How do you grip a surface that is greasy in one spot and charged right next door? The site in question, on a gene transfer agent family protein from Sphingomonas, is built from helices and loops that set methionine, leucine and alanine beside acidic side chains and an arginine. A binder has to cover the nonpolar parts without stranding the charges. Ours is an antibody Fv, and its structures and every effect on binding are computed predictions, with nothing measured.

The target: MATPIGGVRFEAGGRTRSLRFTTNALCMAEEALDKRVIEIATELEMGVGVRTLRTLFWAGGDDQQATMAQVGDLIDEIGVRKATELALDAFAAAFPVTEGKGGGEANPQ

The starting antibody: VH: EVQLVESGGGLVQPGGSLRLSCAASGFTFSARSMHWVRQAPGKGLEWVASILHFIRDGYYADSVKGRFTISADTSKNTAYLQMNSLRAEDTAVYYCARGLFGFLEYWGQGTLVTVSS VL: DIQMTQSPSSLSASVGDRVTITCRASQRGDDELSLAWYQQKPGKAPKLLIYSGTTRDSGVPSRFSGSRSGTDFTLTISSLQPEDFATYYCQQKIGFTRITFGQGTKVEIK

Heavy and light chain residues carry the prefixes H: and L:, and target residues have none. Numbering runs sequentially along each chain rather than following an antibody scheme.

In the starting model, H:F54 in CDR-H2 lies against A41, E45, F91 and A92, while CDR-H3 reaches G47, R81 and T84. H:R32 forms a salt bridge with D89, and both H:E105 and L:D57 pair with R81. Each mutant is built on the running best and compared with it.

H:R32A+H:F101I+H:G102L ranks far worse than the start. The swaps remove the CDR-H1 salt bridge to D89, take away the CDR-H3 ring that rests on G47, R81 and T84, and add bulk where a glycine grazes E45. The mutant cannot be placed reliably on the target, so there are no new contacts to read, and the blame cannot be divided.

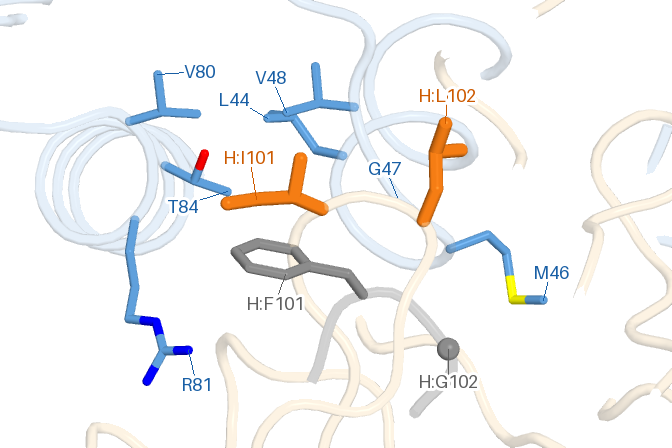
H:F101I and H:G102L near M46, G47, R81 and T84, with old side chains in gray, new ones in orange and target residues in blue. Here and below, any dashes link polar atoms that lie close in one sampled model; the text follows the consensus of the predictions, so the two can differ.

With H:L100P+H:G102I+L:D57A, the modelled interface deteriorates sharply and no dependable binding mode emerges. Two swaps affect partners of R81: H:L100 leans against it, and L:D57 in CDR-L2 offers it a counter-charge. Losing both could be costly, though proline and a branched isoleucine might also distort CDR-H3.

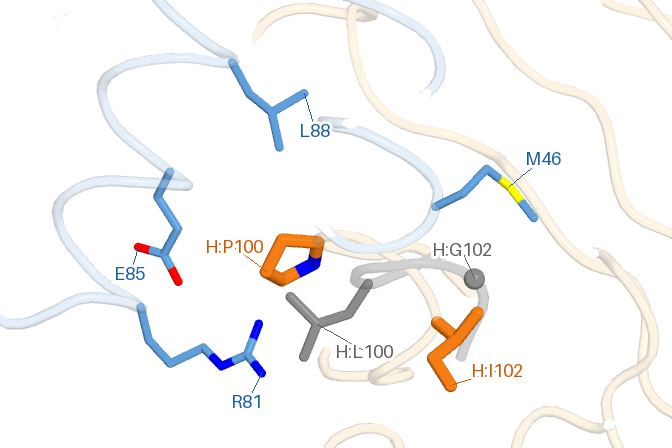
H:L100P and H:G102I, shown with M46, R81, E85 and L88.

H:R32Y on its own scores far below the start, again without a trustworthy placement. Here a single swap is responsible. Tyrosine can hydrogen bond, but it has no positive charge to offer D89, which suggests that this acidic stretch of helix favors a cationic partner.

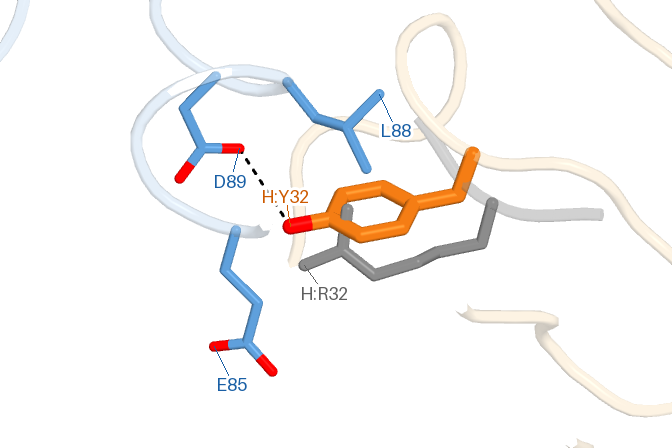
H:R32Y beside E85, L88 and D89.

H:R32Y+H:H53L+H:F101Y is also predicted to be very harmful. It replaces the CDR-H2 histidine that touches V97 and makes a backbone hydrogen bond to E45, and adds a hydroxyl to the H:F101 ring. The docking is too uncertain to interpret, and since H:R32Y does such damage alone, we learn little about its companions.

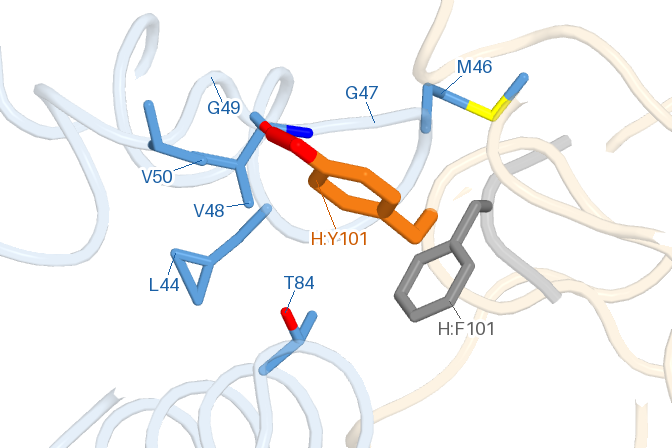
H:F101Y among L44, M46, G47, V48 and T84.

H:G102L alone ranks about level with the start. Where glycine only brushes E45, leucine reaches M46, and neighboring H:F101 picks up M46 too. Leucine against methionine is a reasonable nonpolar match, but it brings no clear gain, so the start remains the running best.

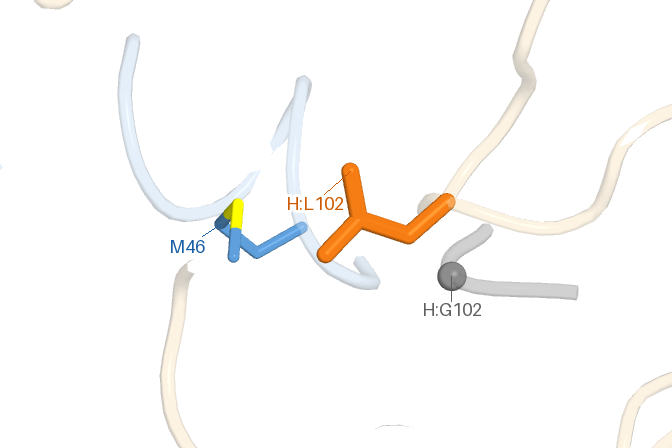
H:G102L next to M46.

The modelled interface improves with H:L100F+H:G102L. Leucine at H:100 touches R81, whereas phenylalanine spans R81 and T84, plausibly because a flat ring lies well along an arginine side chain. H:F101 again gains M46, although H:L102 only skims E45 this time. As H:G102L alone is neutral, the phenylalanine appears to make the difference, at least in this pairing. Both swaps are carried forward.

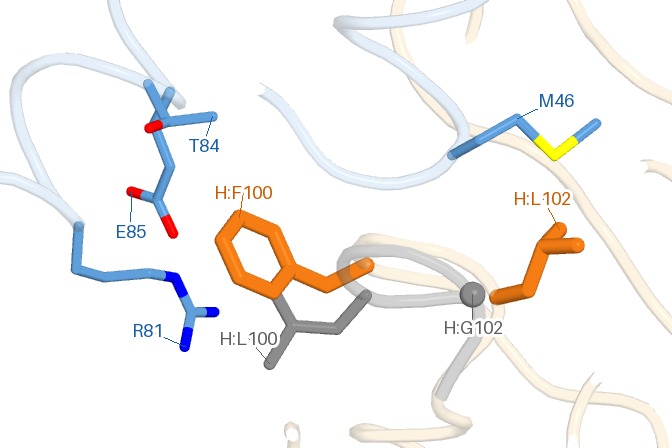
H:L100F and H:G102L with M46, R81, T84 and E85.

H:H53D+H:F100L+H:F101Q scores far below this new running best. It undoes the ring at H:100 and puts a polar amide in place of H:F101, which covers M46, G47, V48 and T84. It also brings an acid to a position that hydrogen bonds with the acidic E45. Any of these could hurt, and the prediction settles on no convincing complex that might tell them apart.

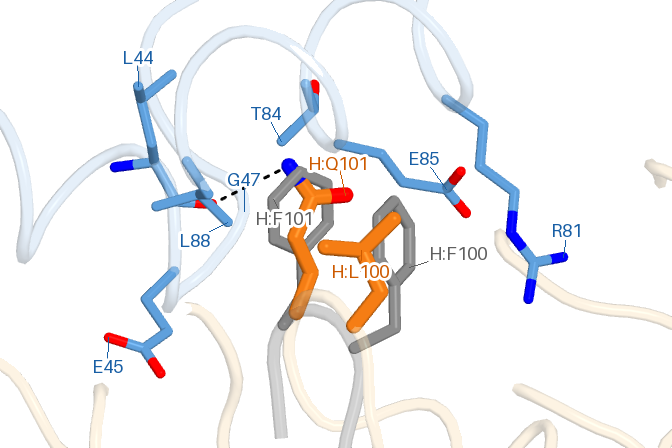
H:F101Q and H:F100L near G47, R81, T84 and E85.

H:A31M+H:H53P+H:F101E is predicted to be harmless, ranking about the same as the running best, and is not kept. The antibody sits differently, however. In CDR-H1, methionine extends the alanine's contact with L88 to F91 and A92. Proline loses the hydrogen bond to E45, while H:E101 stays against M46 and G47 and hydrogen bonds to the backbone of V48. H:F54 trades E45 and F91 for I38 and F95. Gains and losses seem to cancel.

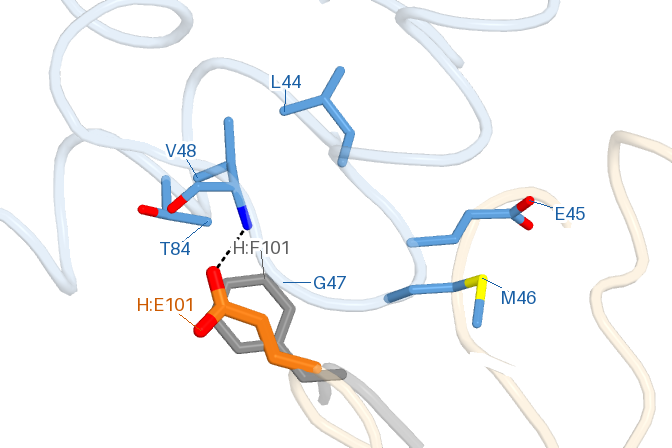
H:F101E with M46, G47, V48 and T84.

Taken alone, H:A31M ranks worse. The longer side chain touches A92 and gives up the alanine's contact with L88. New contacts appear elsewhere, including a salt bridge from H:R32 to E85 and H:I55 against I38, so the contacts do not clearly explain the drop. The previous mutant's other swaps apparently offset this cost.

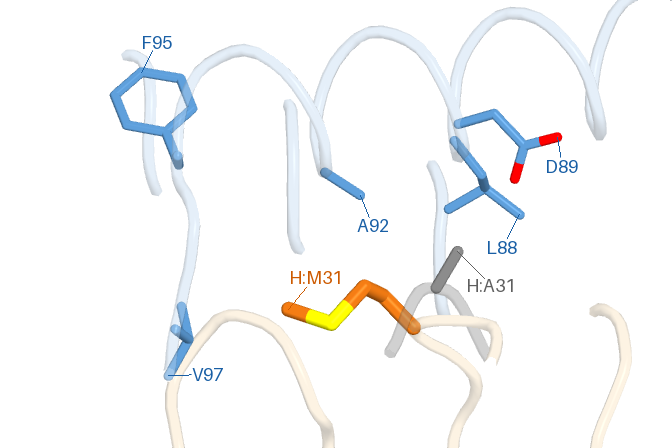
H:A31M near L88, D89 and A92.

H:A31M+H:F100L+H:L102R likewise scores below the running best. The antibody repositions, and H:M31 now nestles among A41, E45, L88, F91 and A92. H:L100 touches R81, T84 and E85, and H:R102 meets G47 and hydrogen bonds to the V48 backbone. But H:F54 again leaves E45 and F91, and framework residue H:T74 leaves V97. The methionine may be competing for the phenylalanine's patch, a reminder that a richly connected side chain need not improve the whole design.

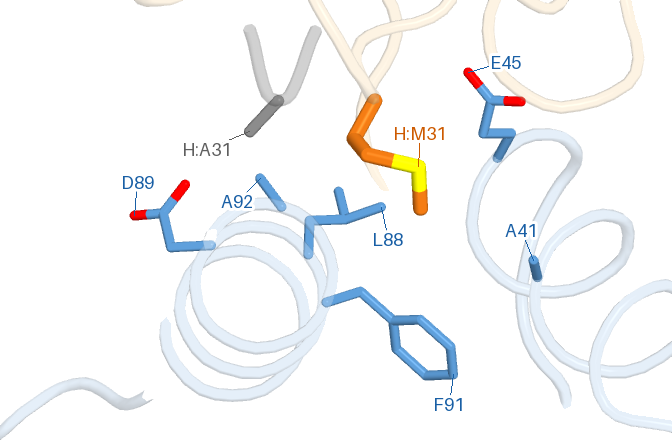
H:A31M among A41, E45, L88, F91 and A92.

H:E105D is predicted to be helpful and joins the running best. This CDR-H3 acid forms a salt bridge with R81 and sits near the like-charged E85, both before and after the swap. The only new contact is elsewhere, between H:L52 and E45. The shorter aspartate may hold its charge in a better position, with less flexibility to give up, but the contacts alone do not establish why.

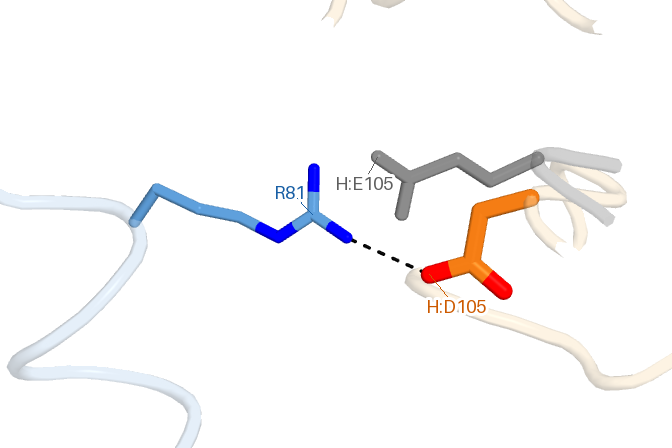
H:E105D beside R81.

With H:G99S+L:G29V+L:F96W, the modelled interface deteriorates. Neither glycine position touches the target consistently, before or after. In CDR-L3, tryptophan keeps the phenylalanine's contact with M46 and adds T42. Meanwhile H:S33 gains a hydrogen bond to E45, H:T28 loses one to D89, and H:R32 moves from D89 to E85. Replacing glycines can reshape loops from a distance, which might be the trouble, though no swap is isolated.

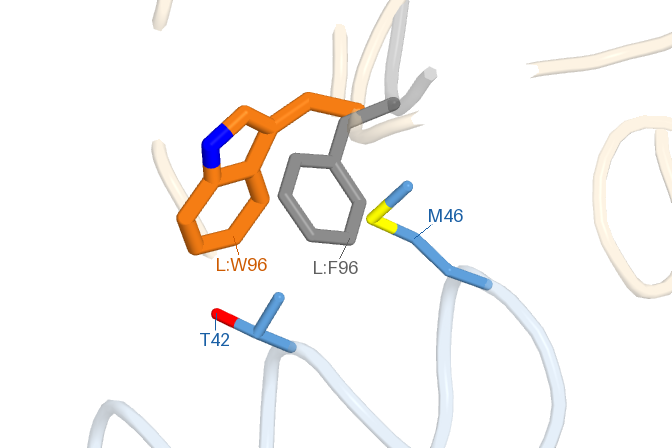
L:F96W with T42 and M46.

H:R32K+H:D57A ranks far worse. Arginine lies against L88 and pairs with D89, but lysine makes only glancing contact with E85 and D89. The CDR-H2 aspartate merely grazes G103, and its replacement has no lasting partner. H:L102 also loses M46, which it touches in the running best. The lysine is the likelier culprit, hinting that arginine's reach and broad guanidinium group matter as well as its charge.

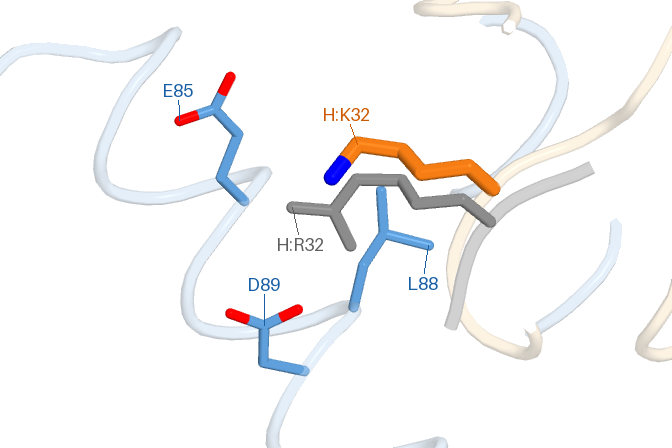
H:R32K near E85, L88 and D89.

H:L102A is predicted to be very harmful. Alanine hardly reaches M46, where leucine makes a real contact, and H:R32 switches from D89 to E85, while H:D105 is no longer close to E85. The size of the drop is surprising, since glycine and leucine rank alike in the starting antibody. Perhaps the leucine matters more once H:F100 and H:D105 surround it.

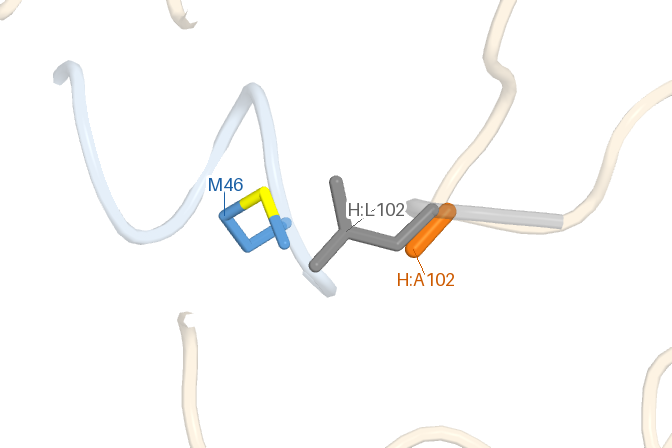
H:L102A next to M46.

H:A31E+H:L52H scores far below the running best and yields no credible docking. Glutamate replaces a small nonpolar contact with L88 and brings negative charge toward the helix bearing E85 and D89. In CDR-H2, histidine puts a polar ring where leucine rests against E45 and M46. Both look like poor matches, but their effects cannot be separated.

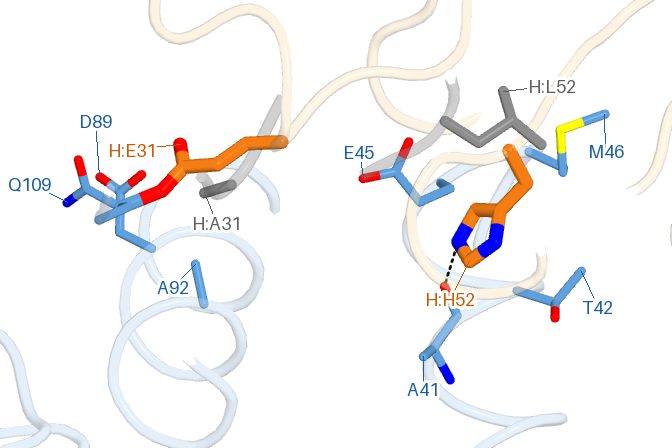
H:L52H and H:A31E with E45, M46, D89 and A92.

The modelled interface deteriorates badly with H:A31M+H:L52F+L:E32D. Methionine touches L88 and A92, phenylalanine keeps the leucine's contacts with E45 and M46, and the CDR-L1 acid stays clear of the target in either form. The antibody settles in a new position, where H:I55 gains M46 but H:R32 loses D89, H:F54 loses F91 and H:L102 loses M46. H:A31M is a suspect, given its cost alone, though it may not account for the entire drop.

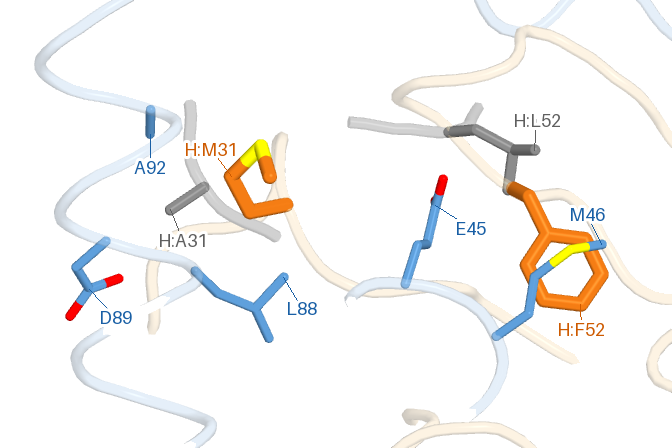
H:A31M and H:L52F near E45, M46, L88 and A92.

H:L52F+L:D57E+L:F96W ranks better and becomes the running best. Each new side chain keeps its predecessor's partners: H:F52 rests on E45 and M46, L:E57 pairs with R81, and L:W96 touches M46. Around them, H:I55 gains M46 as H:L102 loses it, framework residue L:Y51 hydrogen bonds to R81, and H:R32 exchanges D89 for E85. The larger rings may enclose M46 more snugly. Yet each has also appeared in a lower-ranking mutant, so the credit belongs to the combination.

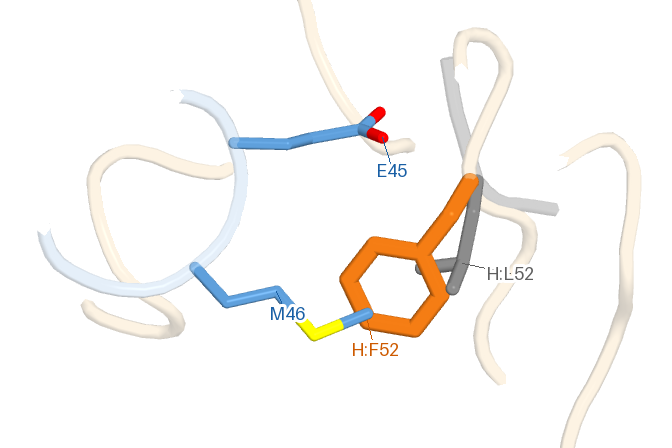
H:L52F against E45 and M46.

That mutant is the overall best. It carries H:L52F+H:L100F+H:G102L+H:E105D+L:D57E+L:F96W, ranks far better than the start and has a confidently predicted interface.

Its sequence: VH: EVQLVESGGGLVQPGGSLRLSCAASGFTFSARSMHWVRQAPGKGLEWVASIFHFIRDGYYADSVKGRFTISADTSKNTAYLQMNSLRAEDTAVYYCARGFFLFLDYWGQGTLVTVSS VL: DIQMTQSPSSLSASVGDRVTITCRASQRGDDELSLAWYQQKPGKAPKLLIYSGTTRESGVPSRFSGSRSGTDFTLTISSLQPEDFATYYCQQKIGWTRITFGQGTKVEIK

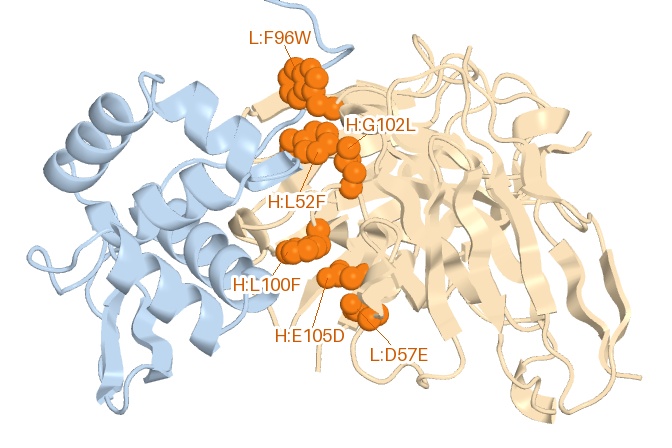
The whole final complex, with the target in pale blue, the antibody in pale orange and side chains that differ from the start as orange spheres.

So what does this target want? Around M46, the predictions favor nonpolar and aromatic cover, supplied by H:F52, H:I55, H:F101 and L:W96, with L:K93 hydrogen bonding to the backbone. Beside it, H:F54 occupies the patch formed by A41, L44, E45, L88, F91 and A92, although that position is never varied. At R81, they favor a ring at H:100 together with acids, namely aspartate at H:105 and, in the best combination, glutamate at L:57.

On the acidic face of the same helix, they favor arginine at H:32. Its partner can be D89 or E85, and since that switch occurs in both better and worse mutants, it is no guide by itself. Next door, alanine at H:31 fares better than methionine.

The predictions argue against replacing that arginine, enlarging H:31 and trimming H:L102 to alanine in the improved loop. Polar swaps around M46 call for caution, though H:F101E is tolerated in one rearranged complex. Above all, they favor modest changes in size that preserve each position's chemistry, judged by what happens across the whole interface.